# Nanobody variants against a helix-turn-helix protein from Eubacteriales

The nanobody covered a patch of the Eubacteriales helix-turn-helix protein formed by several helices and their adjoining loops. Leucine and methionine side chains gave this surface a nonpolar character, and histidine, arginine, aspartate and lysine supplied polar and charged groups.

Target sequence: MENKFASRLKILRMSHRMTQDQVANYLGASRQAIANYEHGKRECGIDSLIMLSDLFGVTVDYLVGHSDEKN

Starting nanobody sequence: QVQLVESGGGMVQPGGSLRLSCAASGFAVGSNSMSWVRRAPGKGPEWVSTIMGRSGYIDYADSVKGRFTISRDNAKNTLYLQMNSLKPEDTALYYCAKMGNDFENPFEYWGQGTQVTVSS

Co-folded model of the target and the binder:
């Protein structure tokens, strides 16, 4: 099963004109952690998923690839 | 149906202020990323500001930082742009836009725009 979290995070970040540093600062993480998420090298925790859902206005289901619908 | 209706534009002298409104229907302003975009005469669209998702994270174009303030009233489902210290180069048609998650088309819906004219 394809890991859609990595691709969807990158698409959402870029479409919202955010750098990896800006997302990292929002999450309280390092820029490298964001890079690892976007390359599929690491998974983020539940708290970060909720924060990303709030940041981009999409569901957690969308972020993790369980649904293709944003809301 | 998604609809966005901008208002509040007008003519002002340099140094003046205006507050733009964008009345939204068909979706919740407080749960979506919303942007202001402007188009000056003879120029393409220029991004002005975004307020993001439920978080309310805000960013501005460098040209307007410190002068413009984006905000929203979720109870009225309305987006605002407070524009202070206006300059002639701020003259443009101002659009409210709902953002999507499509990399190639980040703005899903647009209003008709409201004209702002800054001149002596």
């Amino acid at each position: 099963m394809e890991n859609k979290f990595a691709s969807r995070l990158k698409i959402l970040r870029m479409s919202h004109r955010m750098t990896q540093d800006q997302v990292a600062n929002y999450l309280g993480a390092s820029r490298q952690a964001i890079a690892n998420y976007e390359h599929g090298k690491r998974e983020c925790g539940i708290d970060s998923l909720i924060m990303l859902s709030d940041l981009f206005g999409v569901t957690v289901d969308y972020l993790v690839g369980h649904s293709d619908e944003k809301n | 149906q998604v609809q966005l209706v901008e208002s509040g534009g007008g003519m002002v002298q340099p140094g003046g202020s205006l507050r733009l409104s964008c009345a939204a229907s068909g979706f919740a302003v407080g749960s979506n990323s919303m942007s202001w975009v402007r188009r000056a005469p003879g120029k393409g669209p220029e991004w002005v500001s975004t307020i993001m998702g439920r978080s309310g994270y805000i960013d501005y174009a460098d040209s307007v930082k410190g002068r413009f303030t984006i905000s929203r009233d979720n109870a009225k489902n309305t987006l605002y742009l407070q524009m202070n210290s206006l300059k002639p180069e701020d003259t443009a048609l101002y659009y409210c836009a709902k953002m999507g998650n499509d990399f190639e088309n980040p703005f899903e819906y647009w209003g008709q725009g409201t004209q702002v004219t800054v001149s002596s």

All structures and binding outcomes described here came from a structure prediction model, and none was measured. Residues are numbered sequentially along each chain, without an antibody numbering scheme. Each mutant carried one or more swaps in the nanobody and was compared with the reference, the best design up to that point.

## 1. R54H/M99L

In CDR2, R54 formed a salt bridge with target D54 and hydrogen bonds with target S53, while M99 in CDR3 rested on target H16. The predicted effect of swapping both was negative. The mutant could not be placed reliably on the target. Loss of the arginine's charge was a plausible cause, but this comparison did not separate the swaps.

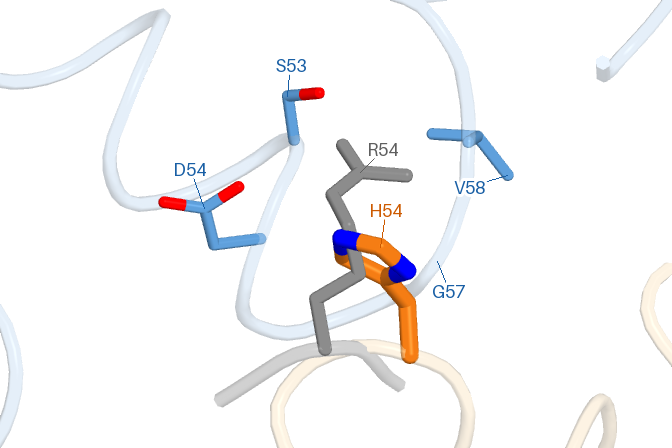
R54H beside target S53, D54, G57 and V58, with the old side chain in gray, the new one in orange and target residues in blue. These views use one predicted model apiece and draw its polar contacts as dashes; a bond that most other predictions lack is treated as absent in the text.

## 2. S33V

S33 in CDR1 lay against target H16 and hydrogen-bonded to it. Valine was disfavored by the calculation. No dependable binding geometry emerged, perhaps because valine has no hydroxyl to offer the histidine and adds a branch near the backbone.

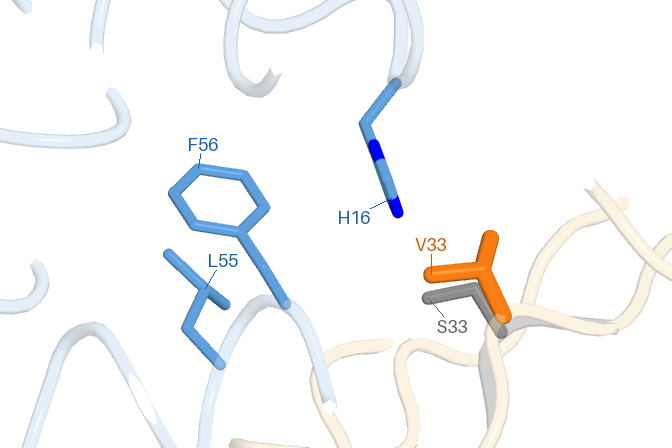
S33V laid onto the reference pose, with target H16, L55 and F56.

## 3. S33N

The same serine, partner of target H16, was swapped for asparagine. This had a negative predicted effect and left the pose uncertain. Since asparagine can form hydrogen bonds, polarity alone appeared insufficient, and serine's short reach may have mattered.

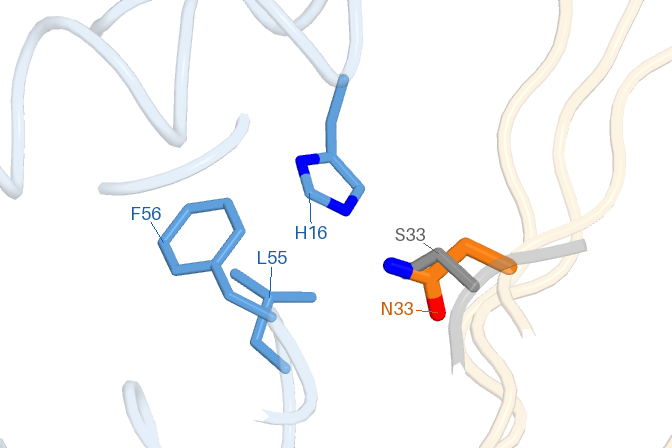
S33N near target H16, L55 and F56.

## 4. S33Y

Tyrosine replaced the serine next to target H16, putting the hydroxyl on an aromatic ring. The calculation disfavored it and gave no convincing placement. All three replacements were larger than serine, which suggested limited room beside the histidine.

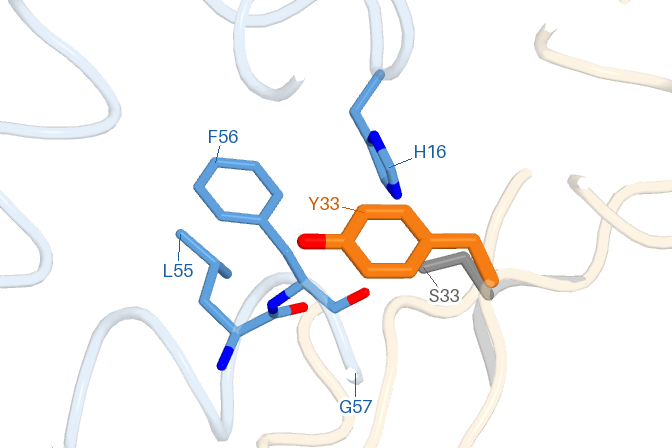
S33Y superimposed on the reference pose, with target H16, L55, F56 and G57.

## 5. F103P

F103 in CDR3 leaned on target M14. The predicted effect of proline was positive, and this mutant became the reference. P103 contacted target I11, about one turn earlier on the same helix. Its compact ring may have fitted the helix surface better or stiffened the loop in a suitable shape.

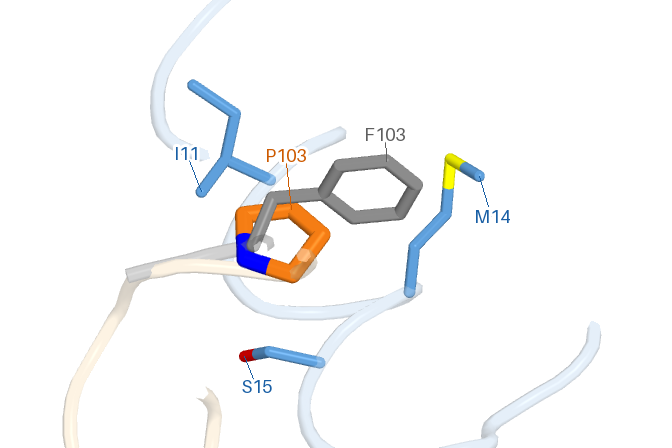
F103P alongside target I11, M14 and S15.

## 6. N101F

N101 in CDR3 touched target L12 and K70 and hydrogen-bonded to target Y62. Phenylalanine was favored by the calculation and carried forward. F101 gave up the hydrogen bond, kept the other contacts and also reached target H16 and V58. Nearby, binder P103 gained contact with target S15, although binder Y57 lost a hydrogen bond to target Q22. Covering this largely nonpolar site with a ring probably outweighed the polar losses.

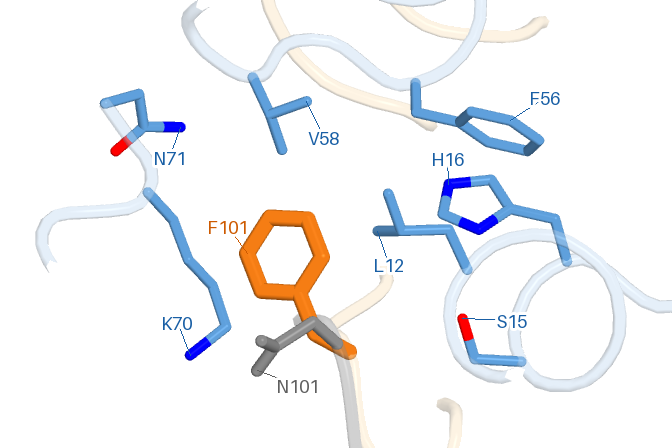
N101F among target L12, S15, H16, F56, V58, K70 and N71.

## 7. S55A/Y57W

In CDR2, S55 touched target Y26 and D54, and Y57 lay across target M18, Y26 and L55. The pair of swaps had a positive predicted effect, and both entered the reference. A55 preserved the serine's contacts, including a backbone hydrogen bond to target D54, and added target L55. W57 covered target M18, Q22 and L55, while binder G53 lost its backbone hydrogen bond to target L55. Nonpolar packing may have improved, but neither swap was tested alone.

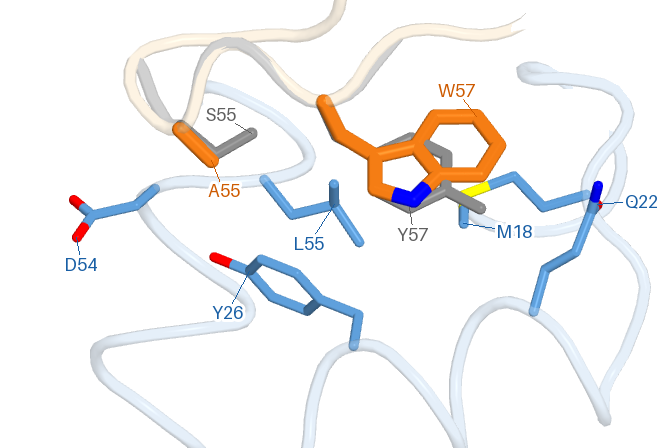
S55A/Y57W with target M18, Q22, Y26, D54 and L55.

## 8. R54G/F101H/D102T

This mutant altered R54, which engaged target S53 and D54; F101, which sat among target L12, H16, V58 and K70; and D102 in CDR3, which only grazed target S15. It was strongly disfavored by the calculation. The modelled complex was too uncertain to assign contacts. Removing the salt bridge and placing a more polar ring in a nonpolar site could both have contributed.

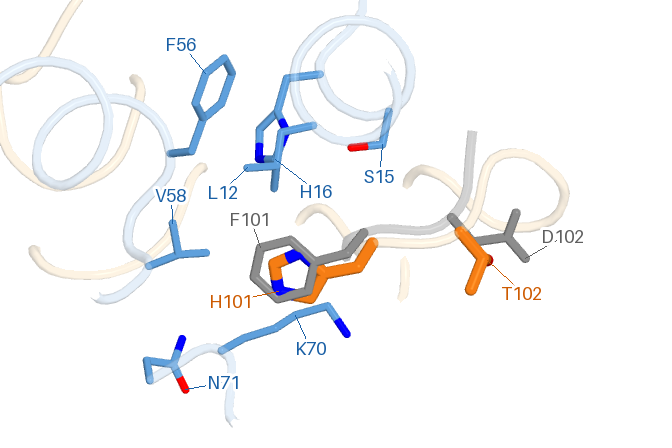
F101H/D102T laid onto the reference pose, near target L12, S15, H16, V58 and K70.

## 9. A55L/F107Q

A55 nestled against target Y26, D54 and L55, whereas F107 in CDR3 made only marginal contact with target R17. Together, the swaps had a large negative predicted effect, and no reliable pose was obtained. Leucine may have crowded the CDR2 turn, though loss of the aromatic ring at binder position 107 could also have been responsible.

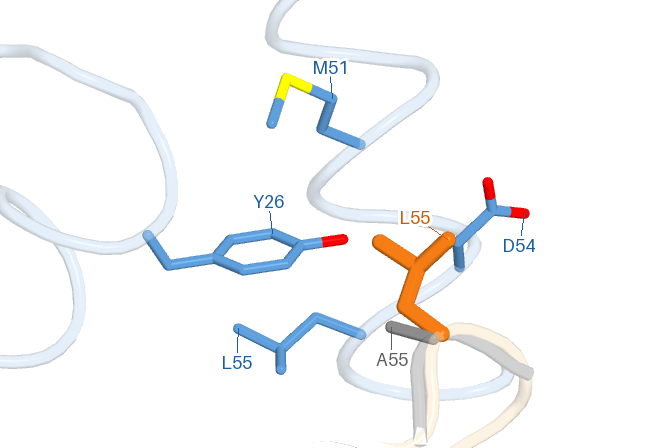
A55L overlaid on the reference pose, with target Y26, M51, D54 and L55.

## 10. G100D

G100 in CDR3 lightly brushed target S15 and H16. The calculation strongly disfavored aspartate here. D100 formed a salt bridge with target K70, and binder S33 and framework W47 gained packing on target H16 and R17, respectively. However, binder P103 lost contact with target M14 and S15, and binder D59 lost its hydrogen bond to target Q22. The new charge pair apparently came at the cost of displacing CDR3 from the helix.

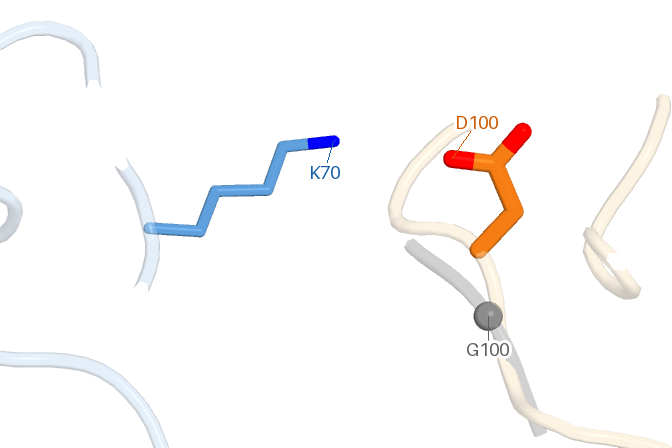
G100D with target K70.

## 11. R54G

R54, the partner of target S53 and D54, was swapped for glycine on its own. The predicted effect was strongly negative. G54 retained only the backbone hydrogen bond to target D54, implying that the arginine side chain supplied much of this position's contribution. This swap could have sufficed to explain mutant 8, although the other swaps there were not necessarily harmless.

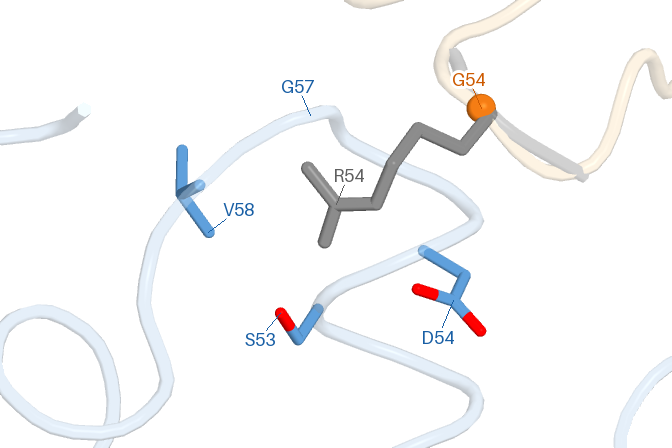
R54G beside target S53, D54, G57 and V58.

## 12. G53E

G53 in CDR2 sat just within reach of target D54, L55 and G57. Glutamate was heavily disfavored by the calculation, which found no well-defined complex. A long acidic side chain may have obstructed the close approach of the backbones or been repelled by target D54.

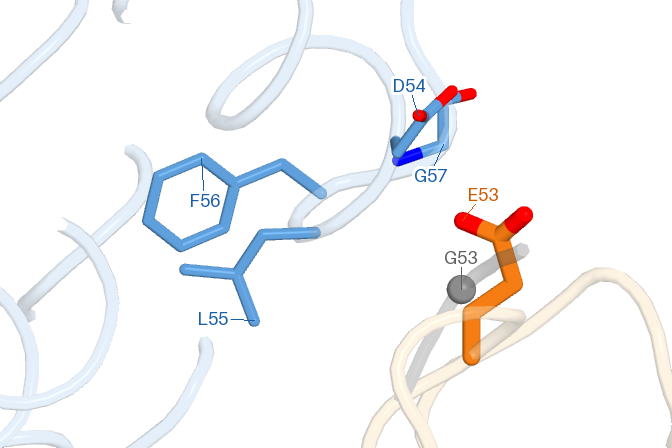
G53E near target D54, L55, F56 and G57.

## 13. A55R

Arginine replaced the alanine that contacted target Y26, D54 and L55. The swap had a negative predicted effect. R55 reached target M51 and formed a salt bridge with target D54, but lost the backbone hydrogen bond to that aspartate and the packing on target L55. In keeping with the leucine-containing mutant, bulk here seemed to disturb the fit of the turn.

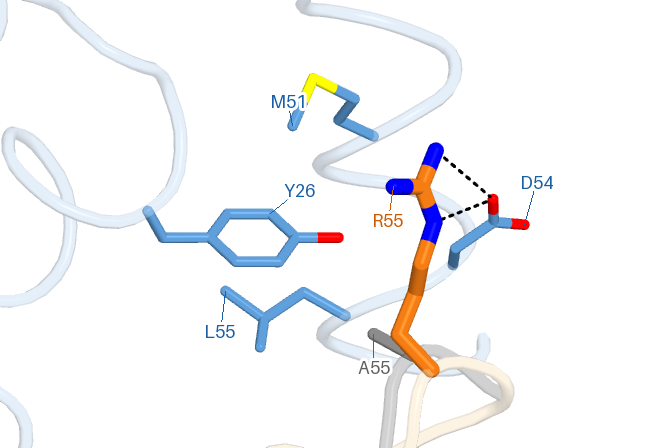
A55R with target Y26, M51, D54 and L55.

## 14. R54H

Histidine was introduced alone in place of R54, which bonded to target S53 and D54. This mutant was strongly disfavored by the calculation. H54 still lay against target D54 and kept the backbone hydrogen bond, but the salt bridge and the bonds to target S53 were gone. Shorter and mostly neutral, histidine probably could not supply the reach and charge that glycine had also lacked.

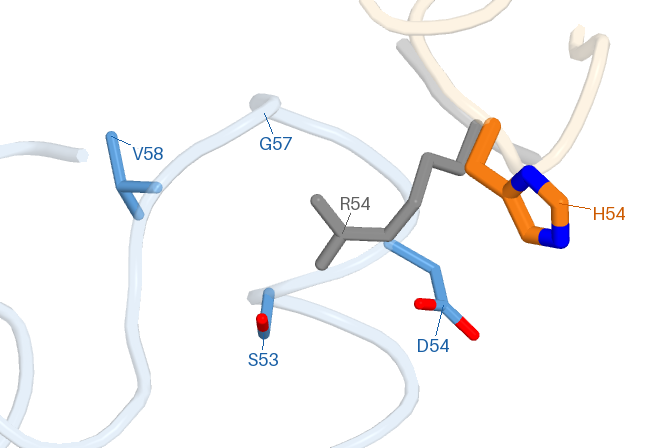
R54H next to target S53, D54, G57 and V58.

## 15. M52H/G100R

M52 in CDR2 was seated among target H16, M18, L55 and F56, and G100 skimmed target S15 and H16. The combined predicted effect was strongly negative, and the binding mode was unresolved. Histidine may have been too polar for the methionine's site, or arginine too large for the glycine's place in the loop.

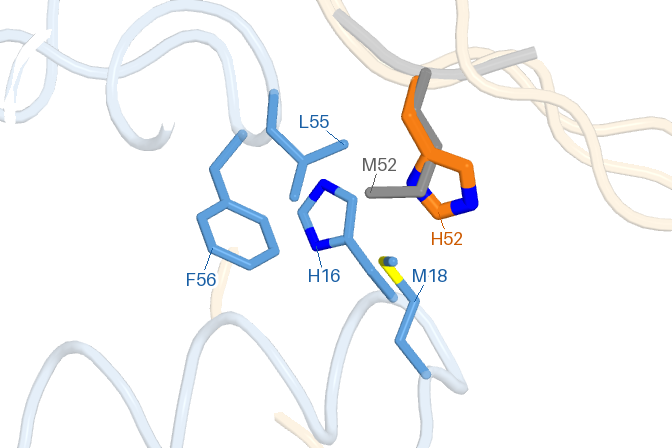
M52H among target H16, M18, L55 and F56.

## 16. M52F/A55G/W57Y

These CDR2 swaps replaced M52, which touched target H16, M18, L55 and F56; A55, which touched target Y26, D54 and L55; and W57, which touched target M18, Q22 and L55. The calculation favored the combination, making it the reference. F52 covered target H16, M18 and L55, G55 kept only the backbone hydrogen bond to target D54, and the restored Y57 lay on target M18, Y26 and L55. Binder G53 regained its backbone bond to target L55, binder R54 added one to the backbone of target V58, and binder P106 met target R17. The loop may have settled closer to the target, but no single swap could be credited.

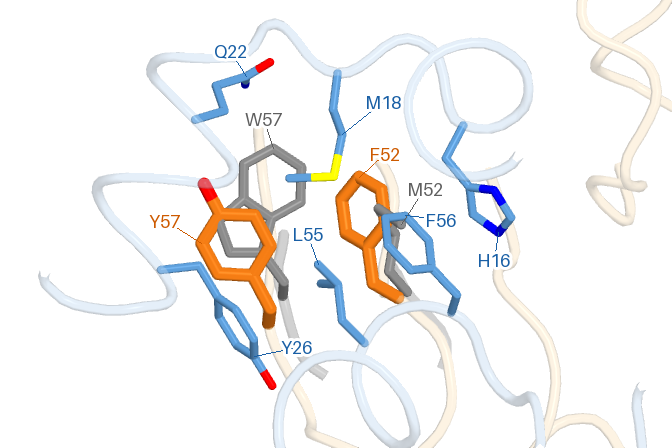
M52F/W57Y with target H16, M18, Q22, Y26, L55 and F56.

## The resulting design and the target's preferences

Mutant 16 was the best design overall. It differed from the start by M52F/S55G/N101F/F103P, with a large positive predicted effect.

Final nanobody sequence: QVQLVESGGGMVQPGGSLRLSCAASGFAVGSNSMSWVRRAPGKGPEWVSTIFGRGGYIDYADSVKGRFTISRDNAKNTLYLQMNSLKPEDTALYYCAKMGFDPENPFEYWGQGTQVTVSS

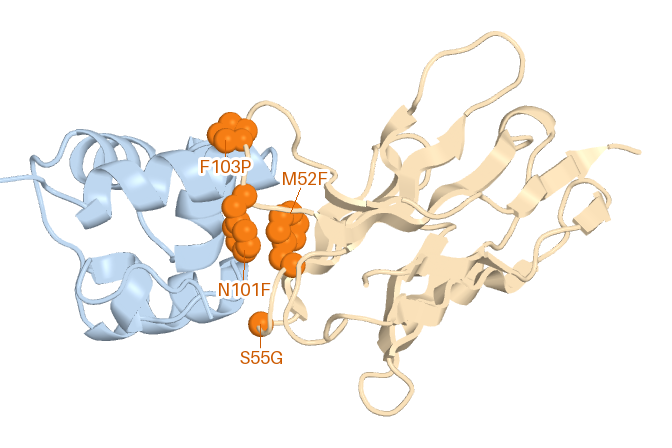
The whole final complex, with the target in pale blue, the nanobody in pale orange and side chains that differ from the start as orange spheres.

The predictions favored a CDR2 that paired its backbone with target D54 and L55 and presented arginine at binder position 54 to target S53, D54 and V58. Small neighbors suited this arrangement: glycine at 53, and glycine or alanine at 55. A nonpolar side chain at binder position 52 and an aromatic one at 57 covered target M18 and L55, though these positions were varied only in combinations. In CDR1, serine at 33 was the preferred partner for target H16. In CDR3, the calculation favored phenylalanine at 101 against target L12, H16 and V58, proline at 103 against the target helix bearing I11 and M14, and glycine at 100.

The predictions argued against replacing binder R54, enlarging binder positions 33, 53 or 100, or placing a bulky residue at 55. They also disfavored new salt bridges gained at the expense of existing packing and hydrogen bonds.